Design review of a minibinder against a DUF4920 domain-containing protein

The target was a DUF4920 domain-containing protein from Flavobacteriia.

Target sequence: MKTYLPLFFIIFSIIGCKETQKETDIPAVNDEQVEEMAYMSYGSKITAENAISTAELFEKYQTLTDSDTIQVKVKSEILDVCPKKGCWVKMAVGSDTTRVMFKDYGFFLPKNGKGKEVVFEGKVYKSITDVETLRHYAEDAGKSQEEIEKINEPETSYTFIADGALVEEFENPDVEMPAEESASE

Starting binder sequence: DPLVERAHELIAEMIESGAEKNPDNLEDIPRFVEVDRIADELEDDEAYDEIFDQFYEMFEARRRQ

A model of the two together, with the target as the first chain:
Amino acid sequence: MKTYLPLFFIIFSIIGCKETQKETDIPAVNDEQVEEMAYMSYGSKITAENAISTAELFEKYQTLTDSDTIQVKVKSEILDVCPKKGCWVKMAVGSDTTRVMFKDYGFFLPKNGKGKEVVFEGKVYKSITDVETLRHYAEDAGKSQEEIEKINEPETSYTFIADGALVEEFENPDVEMPAEESASE
Amino acid sequence: DPLVERAHELIAEMIESGAEKNPDNLEDIPRFVEVDRIADELEDDEAYDEIFDQFYEMFEARRRQ
């Protein structure tokens, strides 16, 4: 009964795979990198050091004037990602959400990154759309003249343009940007 | 398609305002956001790629300076 020795071989392989995957991949790497962190880096290289909370970012929104920009590094959670190319992300800022876009479309985030911790570094822009422009948009949308005439105040919005991002490391990130795209042109 | 045409007009406005030289211009941020929102609403992949290519060409023209 010499064929029974191969069965032991198979049993060891199964046990080894399970134990190796559980212990090697998760506890050792994550524990060893808690302070250095397990992030995937996109765009400009940044660190997580001195990142503010989204509550602090919301407070900064309240201090912006019409022509201000501020440089910010914020730690957040990815609430949603553009399903086409990952060209925008949503994050919670206070009780609302903010759309994050990436400088010059120079990098995108993984489309499957929802729920991951993220650090963004970039600029916050306060934008004001004047009444004339808002009325023009309403005309293009087919609004009635009465609806258009109710537009009497400019509209304020905030945009976060990220120079770089750190995304919590996970397997099989679905990201559109190849590493060597510019070299092939 | 009216959405595609609006996106092209917004990109042209960004070029006129000098976005090729300074993409961080405050006046261009709303245009950039609106182009991104239009692209997100498009169901036709060819229309999406056309807008994206025009936008990319704007940034490439900046790199030639």

All structures and binding outcomes here were predicted by computation, and none was measured.

Variant 1. The edit was valine in place of the binder's Phe59, and the predicted effect was destabilizing for binding. On the binder's third helix, the phenylalanine ring had rested against target Asp104. A short, branched valine may have lacked the reach, but the variant could not be placed reliably on the target, so its contacts were unknown. Phe59 stayed.

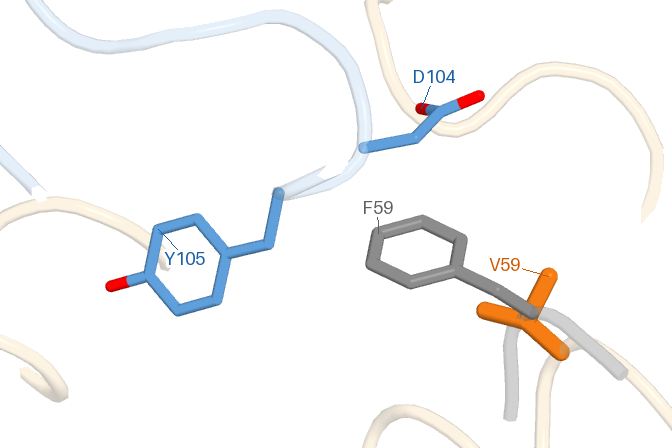
Valine (orange) in place of Phe59 (gray), overlaid on the earlier design's pose, with target Asp104 and Tyr105 in blue. Each close-up shows one of several predicted models, with close polar atoms joined by dashes; the description keeps to bonds found in a majority of the models.

Variant 2. Carrying glutamine in place of Phe59, the binder was predicted to bind worse than the best design so far, still the starting sequence. Again no dependable pose emerged. Glutamine is longer than valine, but its polar amide was perhaps a poor substitute for the hydrophobic ring beside target Asp104. The edit was dropped.

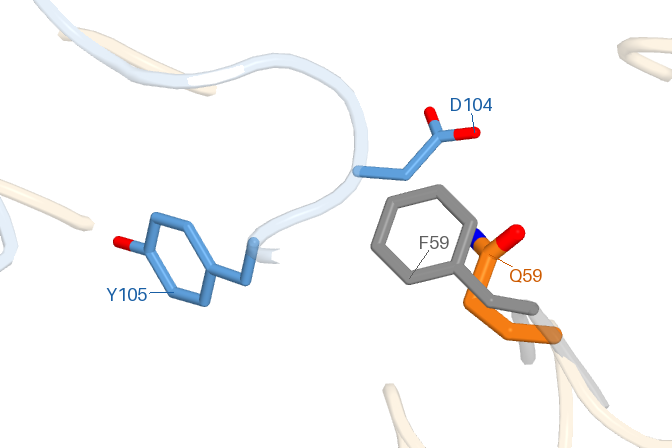
Glutamine in place of Phe59, overlaid on the earlier pose, with target Asp104 and Tyr105.

Variant 3. Introduced into the best design so far, aspartate in place of Tyr48 produced a predicted loss in binding. This third-helix tyrosine had lain against target Lys84, and without it the binder's placement was uncertain. Although aspartate complements lysine's charge, a broad ring along the lysine's carbon chain seemed more useful. Tyr48 was retained.

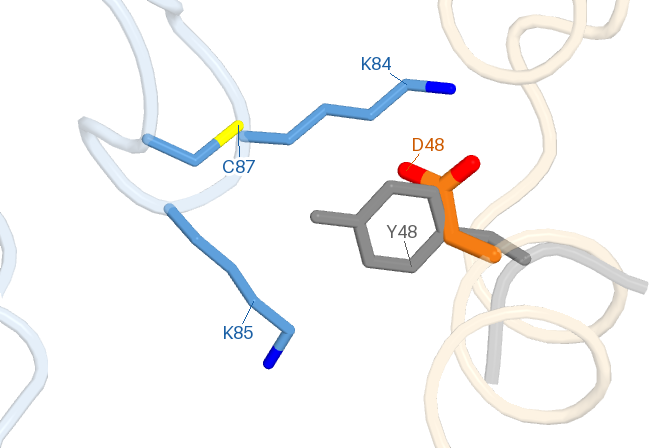
Aspartate in place of Tyr48, overlaid on the earlier pose, with target Lys84, Lys85 and Cys87.

Variant 4. With leucine in place of Asp36 and lysine in place of Arg62, the design was expected to be a weaker binder than the best so far. Asp36, on the second helix, had formed a salt bridge with target Arg99, touched target Met101 and hydrogen-bonded to target Tyr105. Arg62, on the third, had paired with target Asp104. Leucine cannot supply those polar bonds, but with simultaneous edits and no trustworthy pose, the cause remained open. Neither was kept.

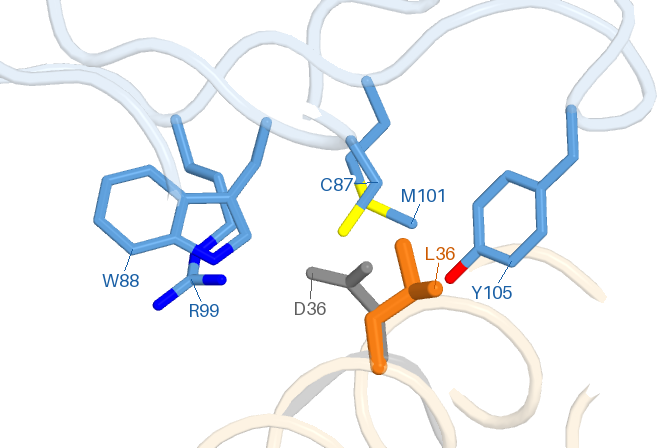
Leucine in place of Asp36, overlaid on the earlier pose, with target Cys87, Trp88, Arg99, Met101 and Tyr105.

Variant 5. With leucine in place of Ala39, predicted engagement of the target intensified greatly. The second-helix alanine had made no consistent target contact, and leucine only grazed target Tyr105, while binder Arg62 lost its salt bridge to target Asp104. These contacts did not explain so large a gain, though leucine may have improved packing between the binder's helices. This became the best design so far.

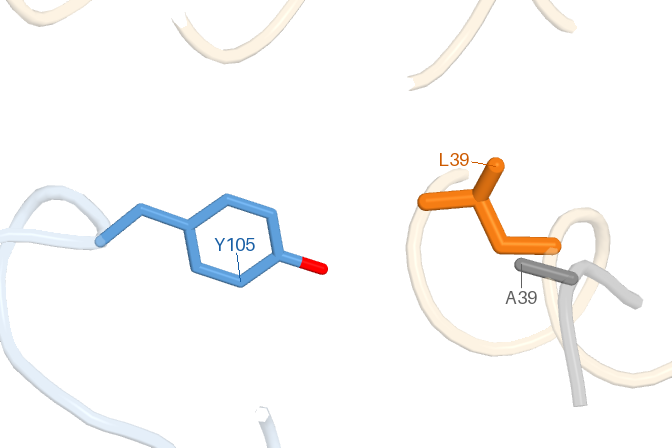
Leucine in place of Ala39, with target Tyr105.

Variant 6. The edit was glutamine in place of Phe52, and the computed verdict was strongly destabilizing for binding. From the third helix, the ring had nestled against target Lys85, Tyr105 and Phe108. In a shifted pose, glutamine instead met target Lys84 and hydrogen-bonded to target Trp88, and binder Asp45 lost its salt bridge to that lysine. The largely aromatic patch apparently needed a hydrophobic partner, and Phe52 stayed.

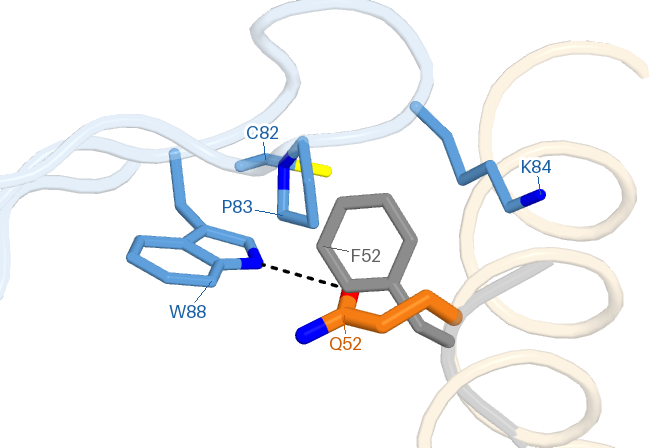
Glutamine in place of Phe52, with the old binder overlaid on the new pose beside target Cys82, Pro83, Lys84 and Trp88.

Variant 7. Carrying valine in place of Ile29, leucine in place of Phe32, tyrosine in place of Phe52 and leucine in place of Glu60, the binder was predicted to bind far worse than the best design so far. On the second helix, Val29 kept target Tyr125 but lost Ile161, while Leu32 lost target Tyr105 and only brushed Met101 and Ile161. Binder Tyr52 kept the old ring's partners, and position 60 had no stable target contact before or after. Thinner second-helix packing was a plausible cause, though no edit was isolated. All were dropped.

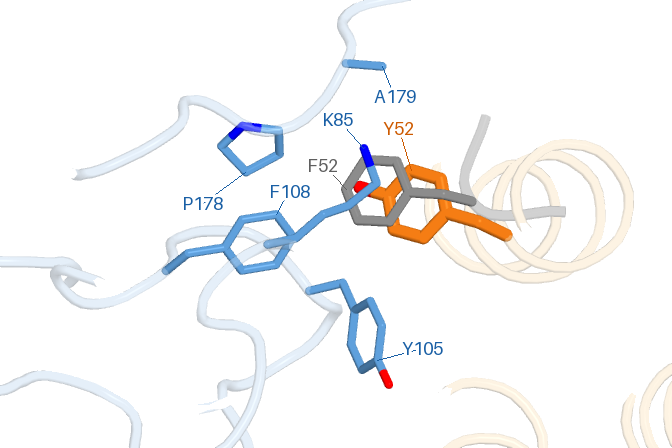
Tyrosine in place of Phe52, with target Lys85, Tyr105, Phe108, Pro178 and Ala179.

Variant 8. Introduced again, now into the design containing Leu39, aspartate in place of Tyr48 produced a large predicted loss in binding. Here the ring had covered both Lys84 and Lys85 of the target, and the variant had no reliable pose. Losses in both backgrounds suggested that negative charge could not replace this packing. Tyr48 remained.

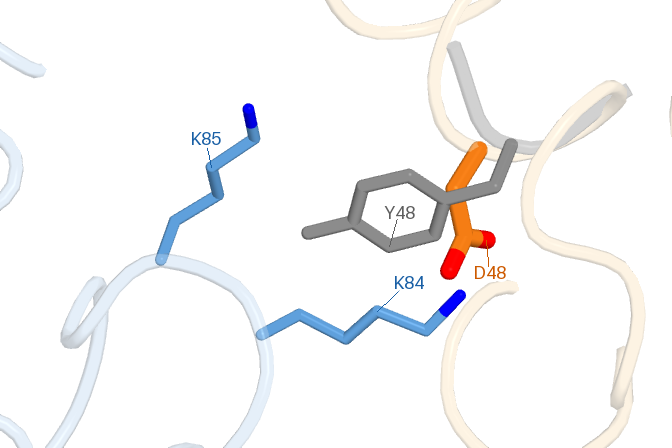
Aspartate in place of Tyr48, overlaid on the earlier pose, with target Lys84 and Lys85.

Variant 9. With histidine in place of Asp24, valine in place of both Ile29 and Phe55, and tyrosine in place of Phe59, the design was expected to be a weaker binder than the best so far. Asp24, in a binder loop, had formed a salt bridge with target Lys103, which histidine scarcely reached. Both valines kept their predecessors' partners, while Tyr59 held target Asp104 but lost Tyr105. Either lost interaction could have contributed, and the set was discarded.

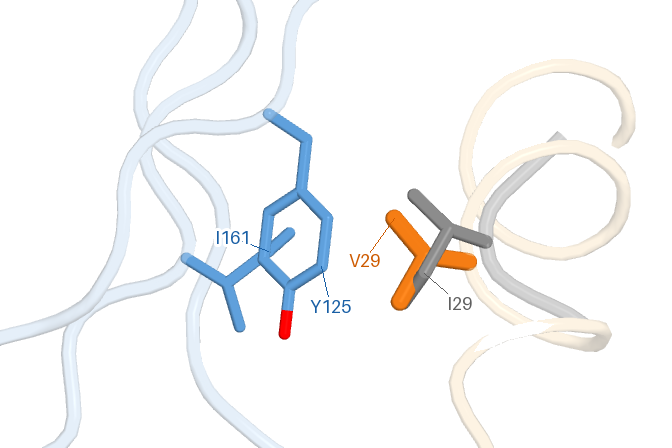
Valine in place of Ile29, with target Tyr125 and Ile161.

Variant 10. With glycine in place of Leu26, modelled engagement of the target persisted essentially unchanged. The leucine, early in the second helix, had leaned on target Tyr125, whereas glycine made only faint contact. That packing therefore seemed to contribute little in this design. With no gain from the edit, Leu26 stayed.

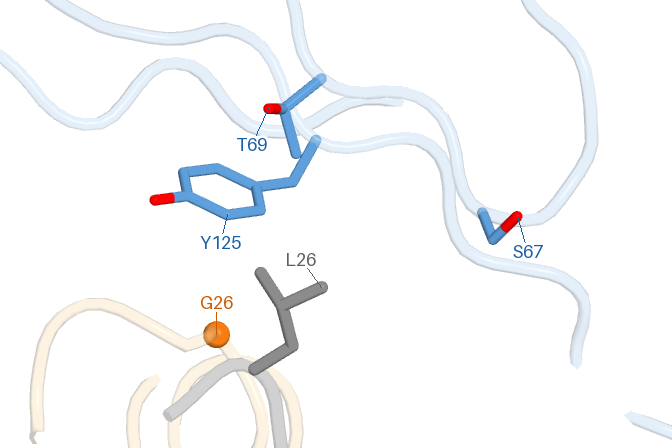
Glycine in place of Leu26, with target Ser67, Thr69 and Tyr125.

Variant 11. The edits were tyrosine in place of Glu34 and valine in place of Phe55, and together they were predicted to be strongly destabilizing for binding. Neither residue at binder position 34 held a target contact, and Val55 lost the ring's packing against target Tyr105. The binder shifted, its Phe59 also leaving that tyrosine and its Asp40 losing a hydrogen bond to target Trp88. Lost bulk at 55 may have mattered, although valine had kept its contact in variant 9. Both edits were dropped.

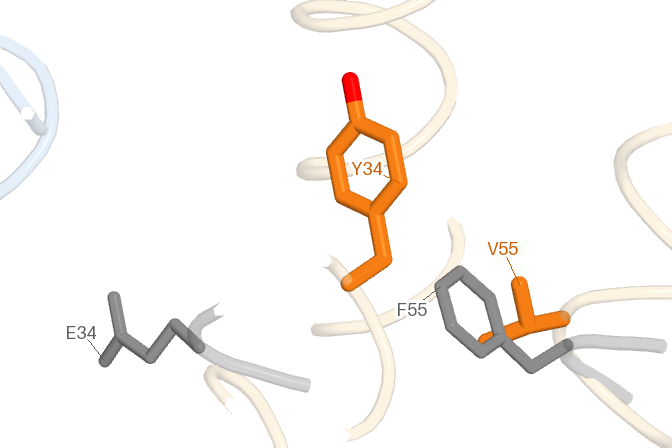
Valine in place of Phe55 and tyrosine in place of Glu34, with the old binder overlaid on the new pose and no target residue near enough to draw.

Variant 12. Carrying leucine in place of Phe59, the binder was predicted to bind like the best design so far. Leucine preserved the ring's contacts with target Asp104 and Tyr105, and binder Tyr56 gained packing against target Tyr105 and Phe108. Hydrophobic reach seemed to matter more than aromaticity, although valine and glutamine had been tested in an earlier background. Phe59 was carried forward.

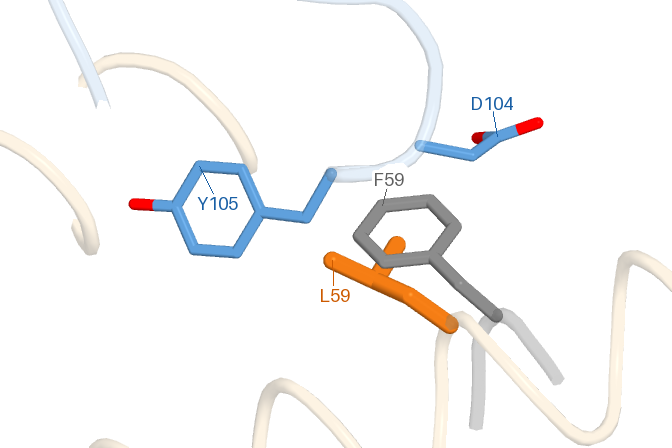
Leucine in place of Phe59, with target Asp104 and Tyr105.

Variant 13. Introduced together, leucine in place of Phe32, glutamate in place of Tyr48, methionine in place of Phe55 and glutamine in place of Glu60 produced a large predicted loss in binding. Leu32 only skimmed target Met101, and Glu48 left the target's lysines for marginal contact with Arg99. Met55 still met target Tyr105, and position 60 stayed out of contact. The pose moved, breaking hydrogen bonds from binder Asp36 and Asp40 to target Tyr105 and Trp88. Removing Tyr48 had hurt on its own and likely contributed. None of the edits was kept.

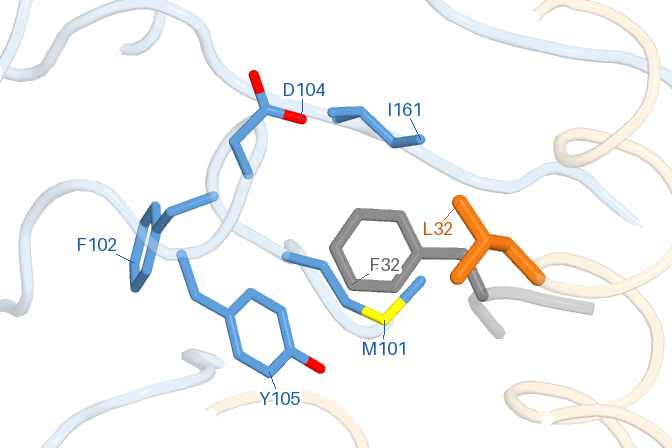
Leucine in place of Phe32, with target Met101, Phe102, Asp104, Tyr105 and Ile161.

Variant 14. With arginine in place of Glu34 and leucine in place of Phe55, predicted engagement of the target intensified. Unlike glutamate, Arg34 reached from the second helix to Tyr137 on a target helix, where binder Pro2 and Leu3 also gained contact with Asp140. Leu55 maintained the third helix's packing against target Tyr105. A long, positive side chain plausibly suited that aromatic and acidic helix surface, but the edits were not tested separately. Both entered the best design so far.

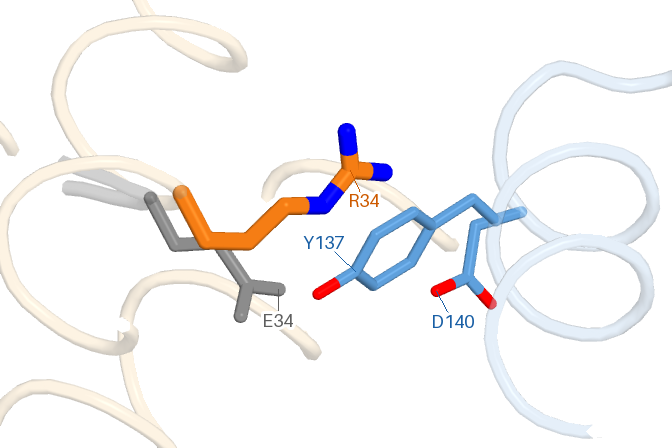
Arginine in place of Glu34, with target Tyr137 and Asp140.

Variant 15. The edits were glutamate in place of both Arg6 and Arg37, methionine in place of Val33 and glutamine in place of Asp36, and the computed verdict was neutral for binding. On the first helix, Glu6 touched target Tyr137 but turned a salt bridge with target Asp140 into a meeting of like charges. Conversely, Glu37 made no lasting contact, removing a positive charge from beside target Arg99. Met33 kept target Thr159 but lost Met101. Gln36 gave up the salt bridge to target Arg99, kept the hydrogen bond to Tyr105 and added packing against Trp88. Gains and losses may have cancelled, and the set was not adopted.

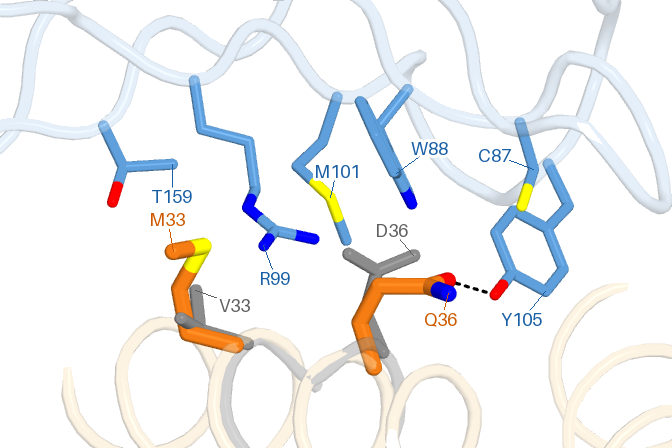
Glutamine in place of Asp36 and methionine in place of Val33, with target Cys87, Trp88, Arg99, Met101, Tyr105 and Thr159.

Variant 16. Carrying leucine in place of Phe32 as its only new edit, the binder was predicted to bind worse than the best design so far. Phenylalanine had spanned target Met101 and Tyr105, while leucine reached only the methionine. Losing the contact between aromatic rings was the likely cost, and the variant was set aside.

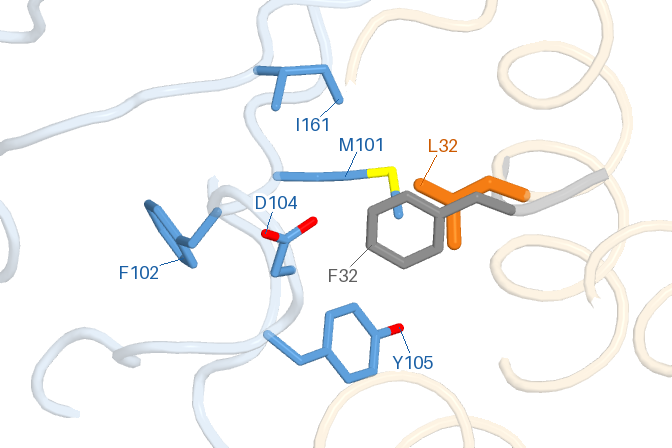
Leucine in place of Phe32, with target Met101, Phe102, Asp104, Tyr105 and Ile161.

Variant 17. Introduced into the best design so far, arginine in place of Ile15, leucine in place of Phe32, threonine in place of Asp36 and glutamate in place of Ala61 produced a predicted gain in binding. Leu32 again met only target Met101. Thr36 stayed against that methionine, exchanged the salt bridge with target Arg99 for a hydrogen bond and lost the bond to target Tyr105. Binder positions 15 and 61 had no regular target contact before or after. Elsewhere, binder Leu26 reached target Ser67, Arg34 hydrogen-bonded to the backbone of target Tyr137, and Arg37 formed a salt bridge with target Glu155. Since Leu32 alone had hurt, its companions presumably compensated, though none could be singled out. The whole set was kept.

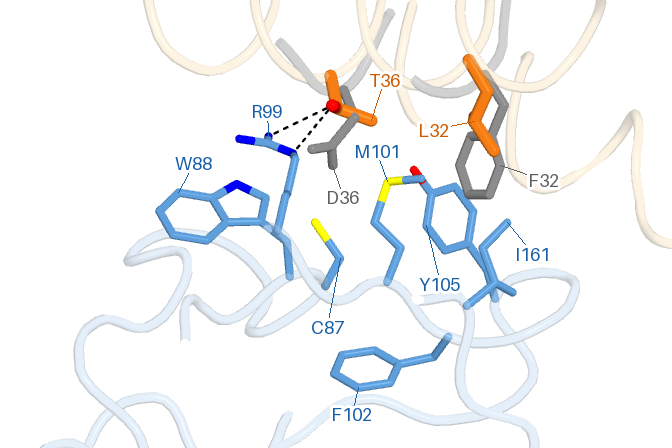
Threonine in place of Asp36 and leucine in place of Phe32, with target residues including Trp88, Arg99, Met101 and Tyr105.

Variant 17 was the best design overall, predicted to bind far better than the start, with a confidently modelled interface. It carried Arg15, Leu32, Arg34, Thr36, Leu39, Leu55 and Glu61.

Final binder sequence: DPLVERAHELIAEMRESGAEKNPDNLEDIPRLVRVTRILDELEDDEAYDEIFDQLYEMFEERRRQ

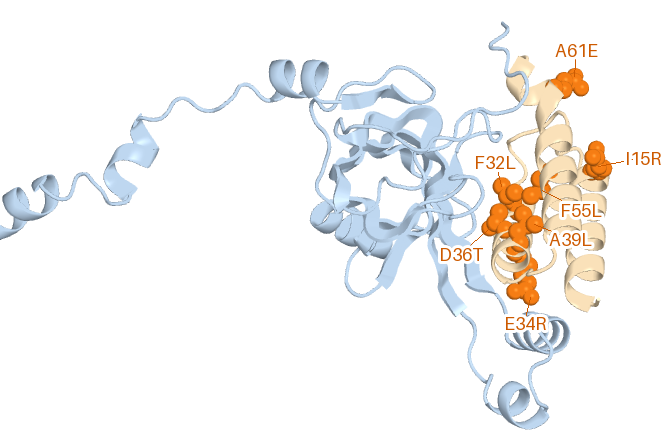
The final complex, with the target pale blue, the binder pale orange and side chains that differ from the start as orange spheres.

The predictions favored a hydrophobic face on the binder's third helix: Tyr48 along target Lys84 and Lys85, Phe52 against target Tyr105 and Phe108, and phenylalanine or leucine at 55 and 59 beside target Tyr105 and Asp104. On the second helix they favored leucine at 39, the only edit to give a gain by itself, despite little target contact. Phenylalanine was preferred at 32 in a direct comparison, although leucine was tolerated in the final combination.

Around that core, the favored design placed a small polar residue at 36 and Asp40 by target Arg99, Asp45 by target Lys84, and arginines at 6, 34, 37 and 62 by target Asp140, Tyr137, Glu155 and Asp104, respectively. None of these was tested alone. The predictions argued most clearly against aspartate at binder position 48, glutamine at 52, and valine or glutamine at 59, and more tentatively against valine at 55 and leucine at 36, which appeared only alongside other edits.